Our target is the large ribosomal subunit protein uL10 from the Patescibacteria group: MAITRKKKEEVVAKVRGIAKDAATIVFANFKGLTVAEATEMRKALRTENIGYAVVKKSLIRRGLEEAKFEGTAPELEGEIALVWGKDELGPARALAVFVKKFGEHLAFAGGVFGGKFVGKEEIASIAAIPGLDTLRAQFVQLINSPLQRFAVVLSERAKQSAQG

We start from this 81-residue minibinder: GNYTFDAEIYEYDKSSTQVKGYELIEYYNGIFEVDFYKDINDELIAYLVEDGSDTVTLFKFKSEDDMEVFMDMVKDIVESQ

The target site offers hydrophobic surface at V35, A36 and V54, exposed backbone, and positive charges at K7, K8, R42 and R46. The binder lays its loop from K14 to V19 against target residues 32 to 36, while acidic side chains on its strands meet the arginines. All structures and binding outcomes here are computed, not measured. Each trial swaps binder residues in the parent, our best design so far.

## Trial 1

Here D42->A/V56->R/E68->D lowers predicted binding sharply. The variant cannot be placed reliably on the target. Of these binder residues, only V56 has a steady contact in the parent, with target V35. Arginine may suit that hydrophobic spot poorly, though we cannot separate the swaps.

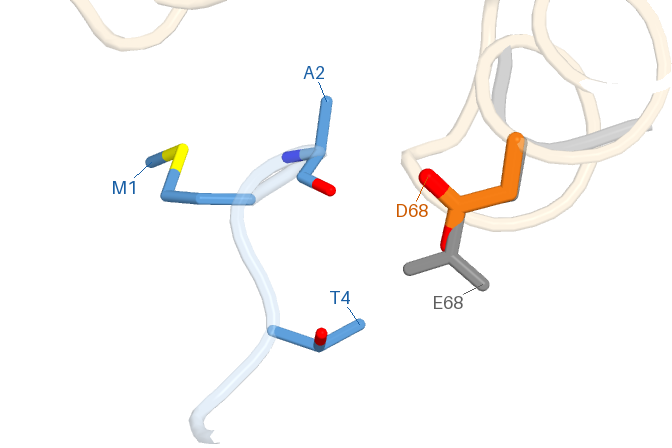
E68->D overlaid on the parent's pose near target M1, A2 and T4, with the old side chain gray, the new orange and the target blue. Dashes in these pictures mark polar contacts in a single prediction; the text goes by what most predictions agree on, which may be fewer bonds.

## Trial 2

The computed verdict on K38->E: binding improves. Lysine has no steady partner, whereas glutamate forms a salt bridge with target K8, a likely source of the gain. This becomes the parent.

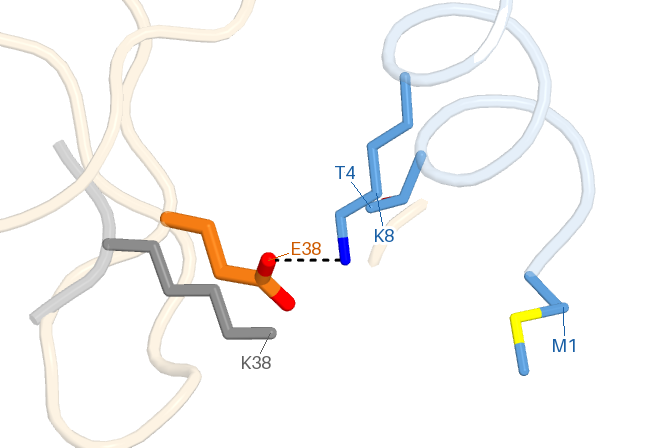
K38->E with target M1, T4 and K8.

## Trial 3

Per the model, Q18->E/E33->K/E64->Q probably lowers affinity. Binder position 33 trades salt bridges with target R42 and R46 for a positive charge beside R42, suggesting repulsion. Position 64 also loses its contact with target I3 and its hydrogen bond to T4, while position 18 stays against target G32.

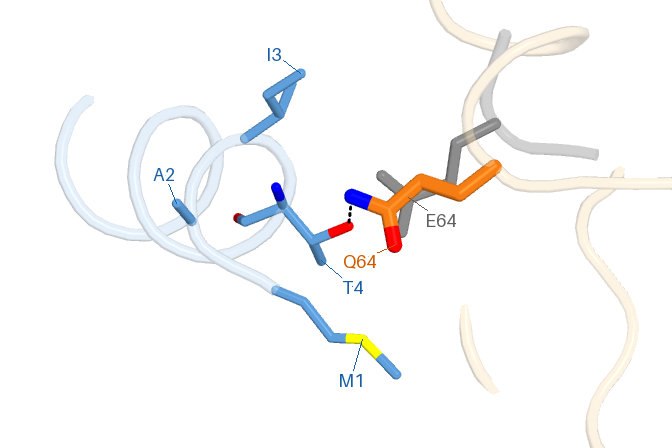
E64->Q with target M1, A2, I3 and T4.

## Trial 4

For T17->L/I40->Y, predicted binding moves upward. Leucine keeps the loop's backbone hydrogen bond and packing with target V35, offering a more hydrophobic surface. Tyrosine rests against target E79 and hydrogen-bonds to it, where isoleucine has no lasting contact. Either may help, and we keep both, although binder E23 loses a hydrogen bond to the backbone of target V54.

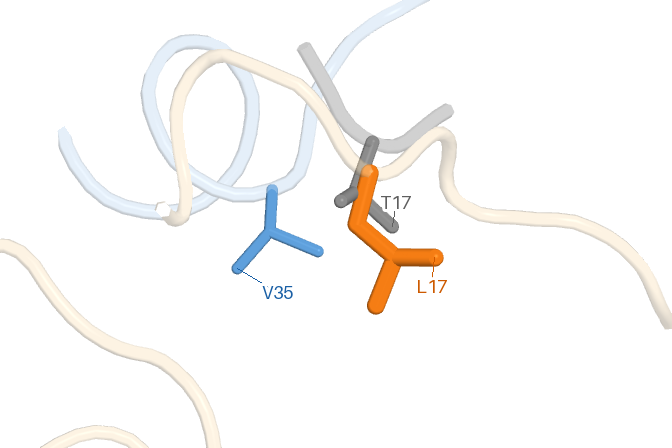
T17->L beside target V35.

## Trial 5

Here S15->D/V19->I/I25->E raises predicted binding. Isoleucine 19 preserves the backbone bond to target L33 and packing on V35, and also reaches A38. Position 25 goes from grazing target K7 to forming a salt bridge with it, despite the target's E10 nearby. Position 15 still only brushes target T34 and A36.

Elsewhere, binder D35 picks up target R42, and binder Y37 picks up target V54. We cannot divide the credit, and all three swaps enter the parent.

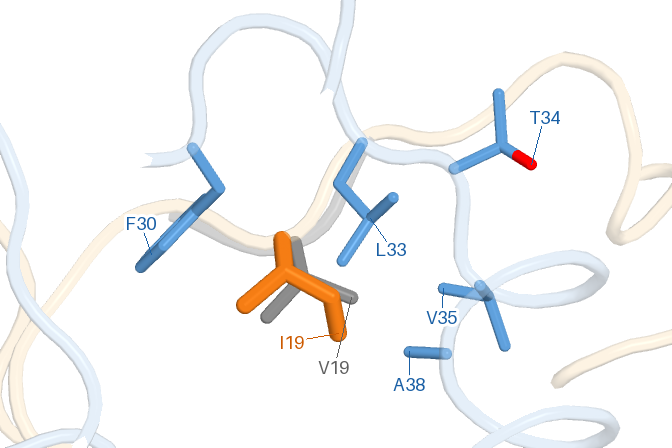
V19->I among target F30, L33, T34, V35 and A38.

## Trial 6

The modelled verdict on L17->Q/E23->Q/Y37->Q: binding is far worse. No dependable complex emerges, so we reason from the parent. There, binder L17 covers target V35, binder Y37 covers target V54, and binder E23 pairs with target R42. Polar, neutral glutamine plausibly replaces neither the hydrophobic surfaces nor the charge.

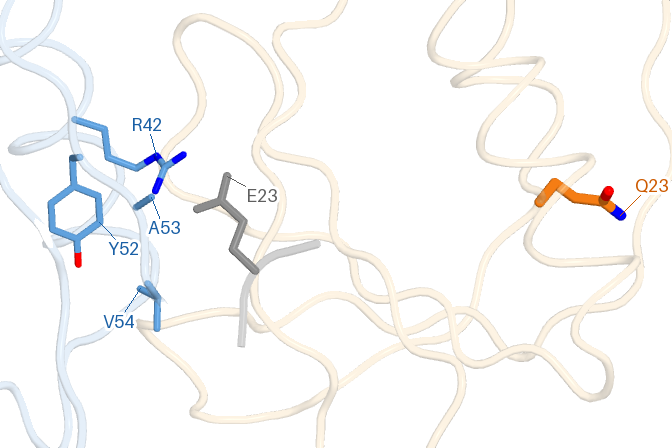
E23->Q overlaid on the parent's pose, with target R42, Y52, A53 and V54.

## Trial 7

The model suggests that K14->W/E23->L/E33->Q reduces affinity. Tryptophan adds contact with target T39, and leucine meets target A53. But binder positions 23 and 33 give up their arginine salt bridges, leaving Q33 a hydrogen bond to target R46, and binder E26 loses its bridge to that arginine. The new packing apparently cannot compensate.

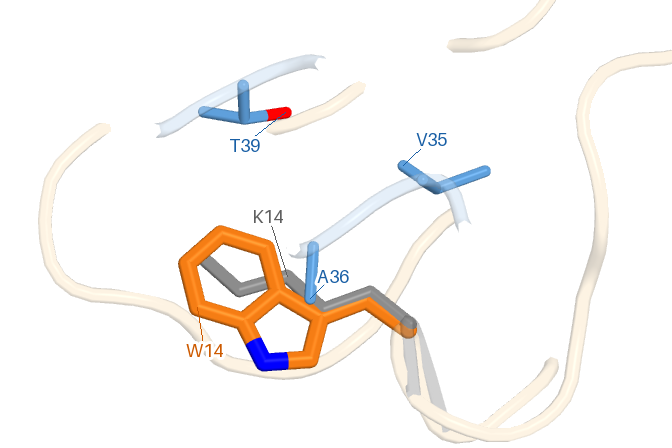
K14->W with target V35, A36 and T39.

## Trial 8

With K14->P/L17->P, expected binding heads steeply downward. P14 retains its backbone bonds, but P17 loses its bond to target V35. The binder shifts, and its Q18 and I19 lose contacts along target G32, L33 and V35. Proline lacks an amide hydrogen and restricts the backbone, which may distort this loop.

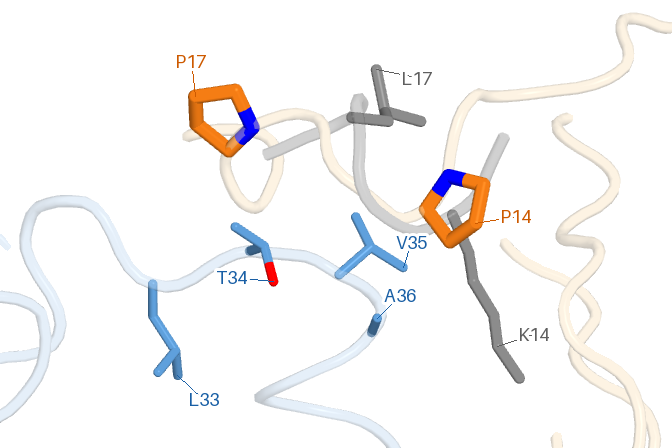
K14->P/L17->P along target L33, T34, V35 and A36.

## Trial 9

Here K14->L/E33->W greatly weakens predicted binding. Leucine still lies against target V35 and A36, but without the backbone bond to V35. Tryptophan leans on target R42, K43 and R46 in place of the salt bridges, and binder E25 loses its bridge to target K7. Bulk seems a poor substitute for charge pairing.

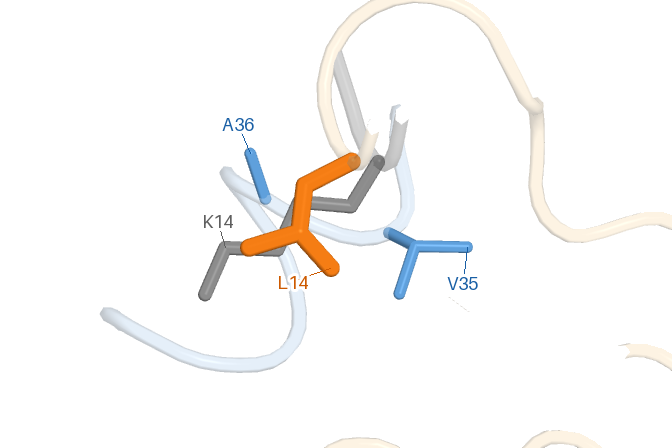
K14->L beside target V35 and A36.

## Trial 10

Our computed verdict on D15->H: much poorer binding. The model finds no convincing placement. Aspartate only skims target T34 and A36 in the parent, so its contacts do not explain so large an effect.

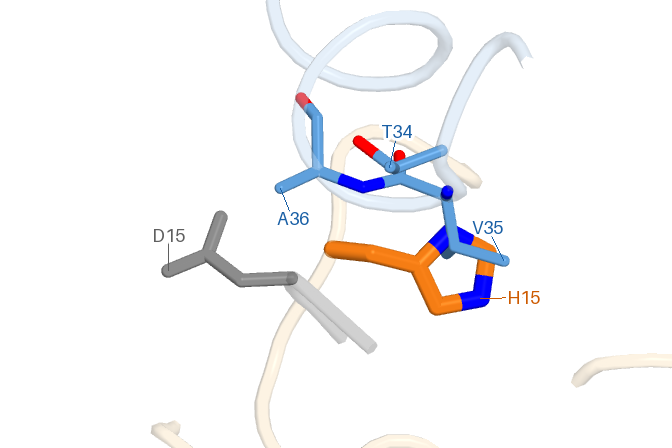
D15->H overlaid on the parent's pose, with target T34, V35 and A36.

## Trial 11

Per the model, G21->M/E26->D probably costs a great deal of affinity. The binder moves, and its position 26 pairs with target K7 instead of R42 and R46. Position 21 exchanges a faint contact with target V54 for one with F30. The shorter acid may lack reach, or the loop may need glycine's flexibility.

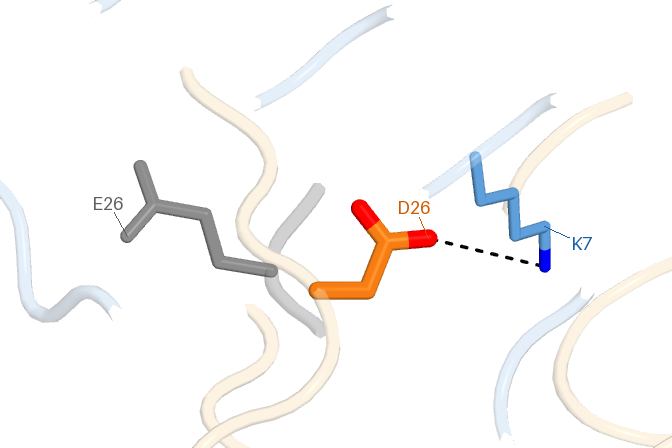
E26->D near target K7, with the parent overlaid on the new pose.

## Trial 12

For K14->P/Y22->P/F32->Y, predicted binding falls steeply. We get no trustworthy pose. In the parent, binder K14 holds target V35 and A36, binder Y22 lies against target K56, and binder F32 has no regular partner. Proline at 22 could disrupt its strand, but that swap is not tested alone.

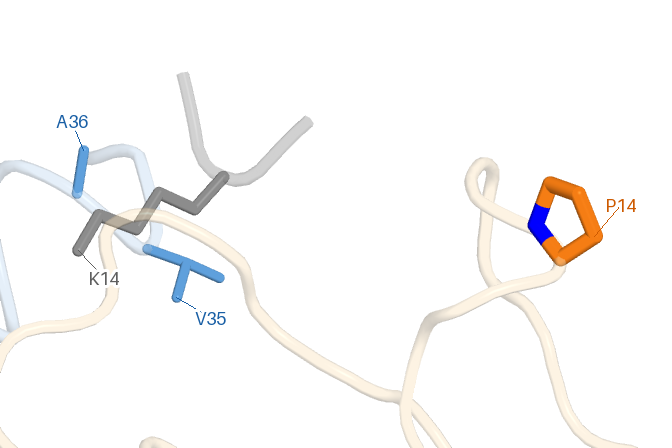
K14->P overlaid on the parent's pose, with target V35 and A36.

## Trial 13

Here L24->G/Y27->G cuts modelled binding severely. Position 24 loses its packing against target K7 and K8, while position 27 stays marginal. The pose changes, and binder E23 loses its bridge to target R42. Glycines remove side-chain surface and may also loosen the strand.

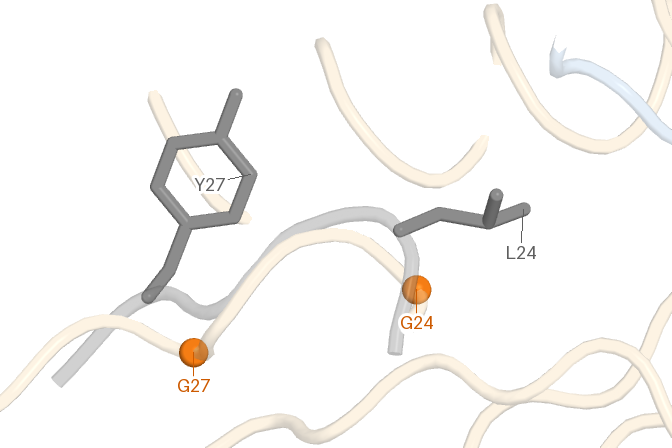
L24->G/Y27->G with the parent overlaid on the new pose and no target residue close enough to draw.

## Trial 14

The predicted verdict on E25->Y: binding worsens. Tyrosine lies along target K7 and hydrogen-bonds to target E10, removing an awkward pairing of like charges. Yet the salt bridge to K7 disappears, as does binder M71's contact with that lysine. Those losses appear to matter more.

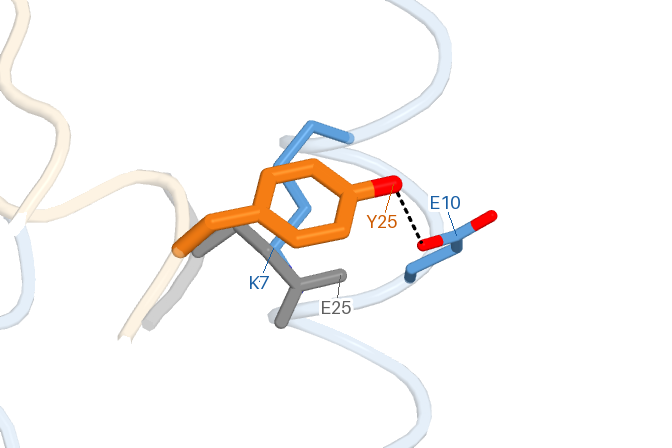
E25->Y with target K7 and E10.

## Trial 15

According to the model, Q18->Y/Y28->S probably weakens affinity. The new tyrosine keeps target G32 and adds T34, but little serine hardly reaches target R46. Losing the aromatic ring against that arginine may outweigh the added loop contact.

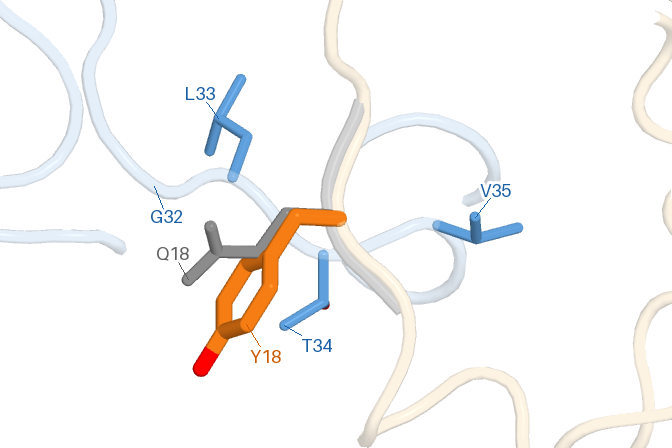
Q18->Y with target G32, L33, T34 and V35.

## Trial 16

With E33->Y/Y47->I/M71->D, the direction of computed binding is sharply downward. Position 33 exchanges its salt bridges for packing on target R42 and K43, and position 47 lets go of target V35. Position 71 turns its packing on target K7 into a salt bridge, apparently too little to offset the losses.

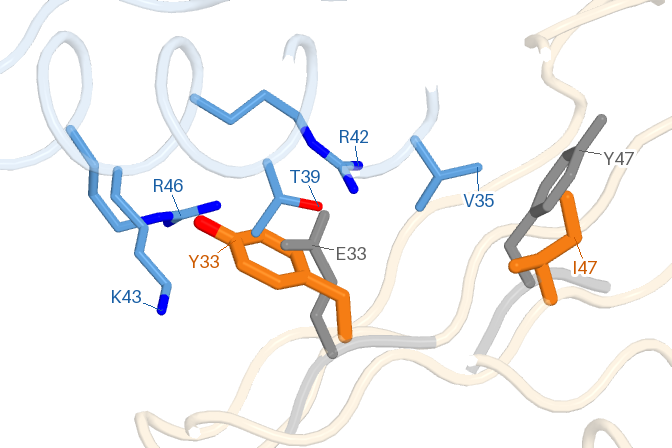
E33->Y/Y47->I with target V35, T39, R42, K43 and R46.

## Trial 17

Here D15->H/E25->F lowers predicted binding heavily. Histidine settles against target A36, but phenylalanine cannot keep the salt bridge to target K7. The binder shifts, and its E23 and E38 lose their bridges to target R42 and K8, respectively. Since D15->H is damaging alone, we cannot simply blame phenylalanine.

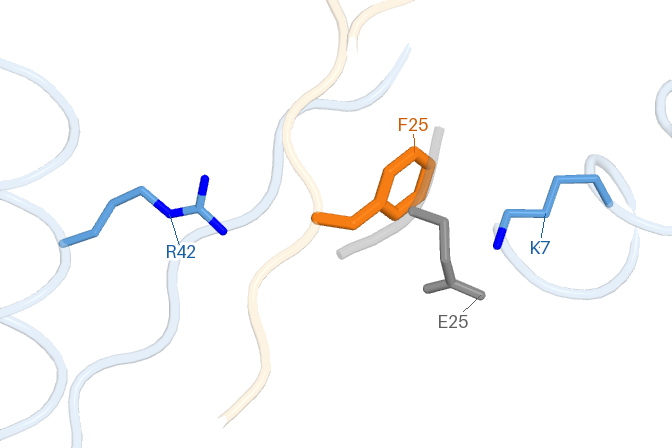
E25->F near target K7 and R42, with the parent overlaid on the new pose.

## The design and the site

Our best design comes from trial 5, carries S15->D/T17->L/V19->I/I25->E/K38->E/I40->Y, and is predicted to bind far better than the start, with a confidently modelled interface: GNYTFDAEIYEYDKDSLQIKGYELEEYYNGIFEVDFYEDYNDELIAYLVEDGSDTVTLFKFKSEDDMEVFMDMVKDIVESQ

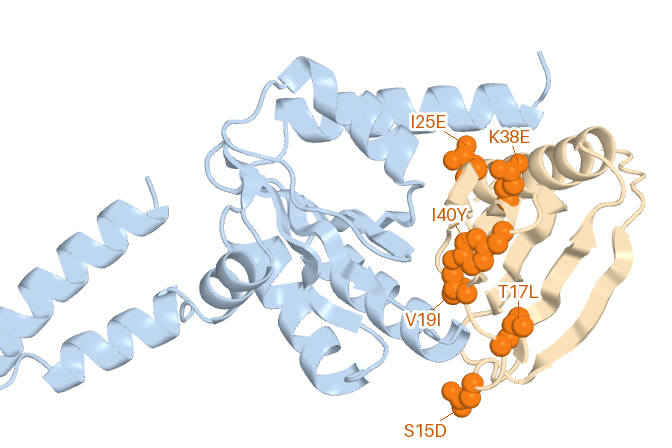
The final complex, with the target pale blue, the binder pale orange and side chains that differ from the start as orange spheres.

So what does this target want? The predictions favor a binder loop that makes backbone hydrogen bonds through positions 14, 17 and 19, with hydrophobic side chains at 17, 19, 47 and 56 around target V35. The favored design also sets tyrosines 28, 37 and 40 against target R46, V54 and E79, respectively, and leucine 24 against target K7 and K8.

They also favor acids facing the positive charges: binder E23, E26, E33 and D35 toward the target's R42 and R46 patch, and binder E25 and E38 toward target K7 and K8. Single swaps support glutamate at 25 and 38, and aspartate over histidine at 15. The rest depends on contacts and grouped swaps.

Finally, the predictions argue against neutralizing or reversing those acids, even for extra packing, and against combinations that put proline in the binding loop or proline or glycine in the strand that follows it.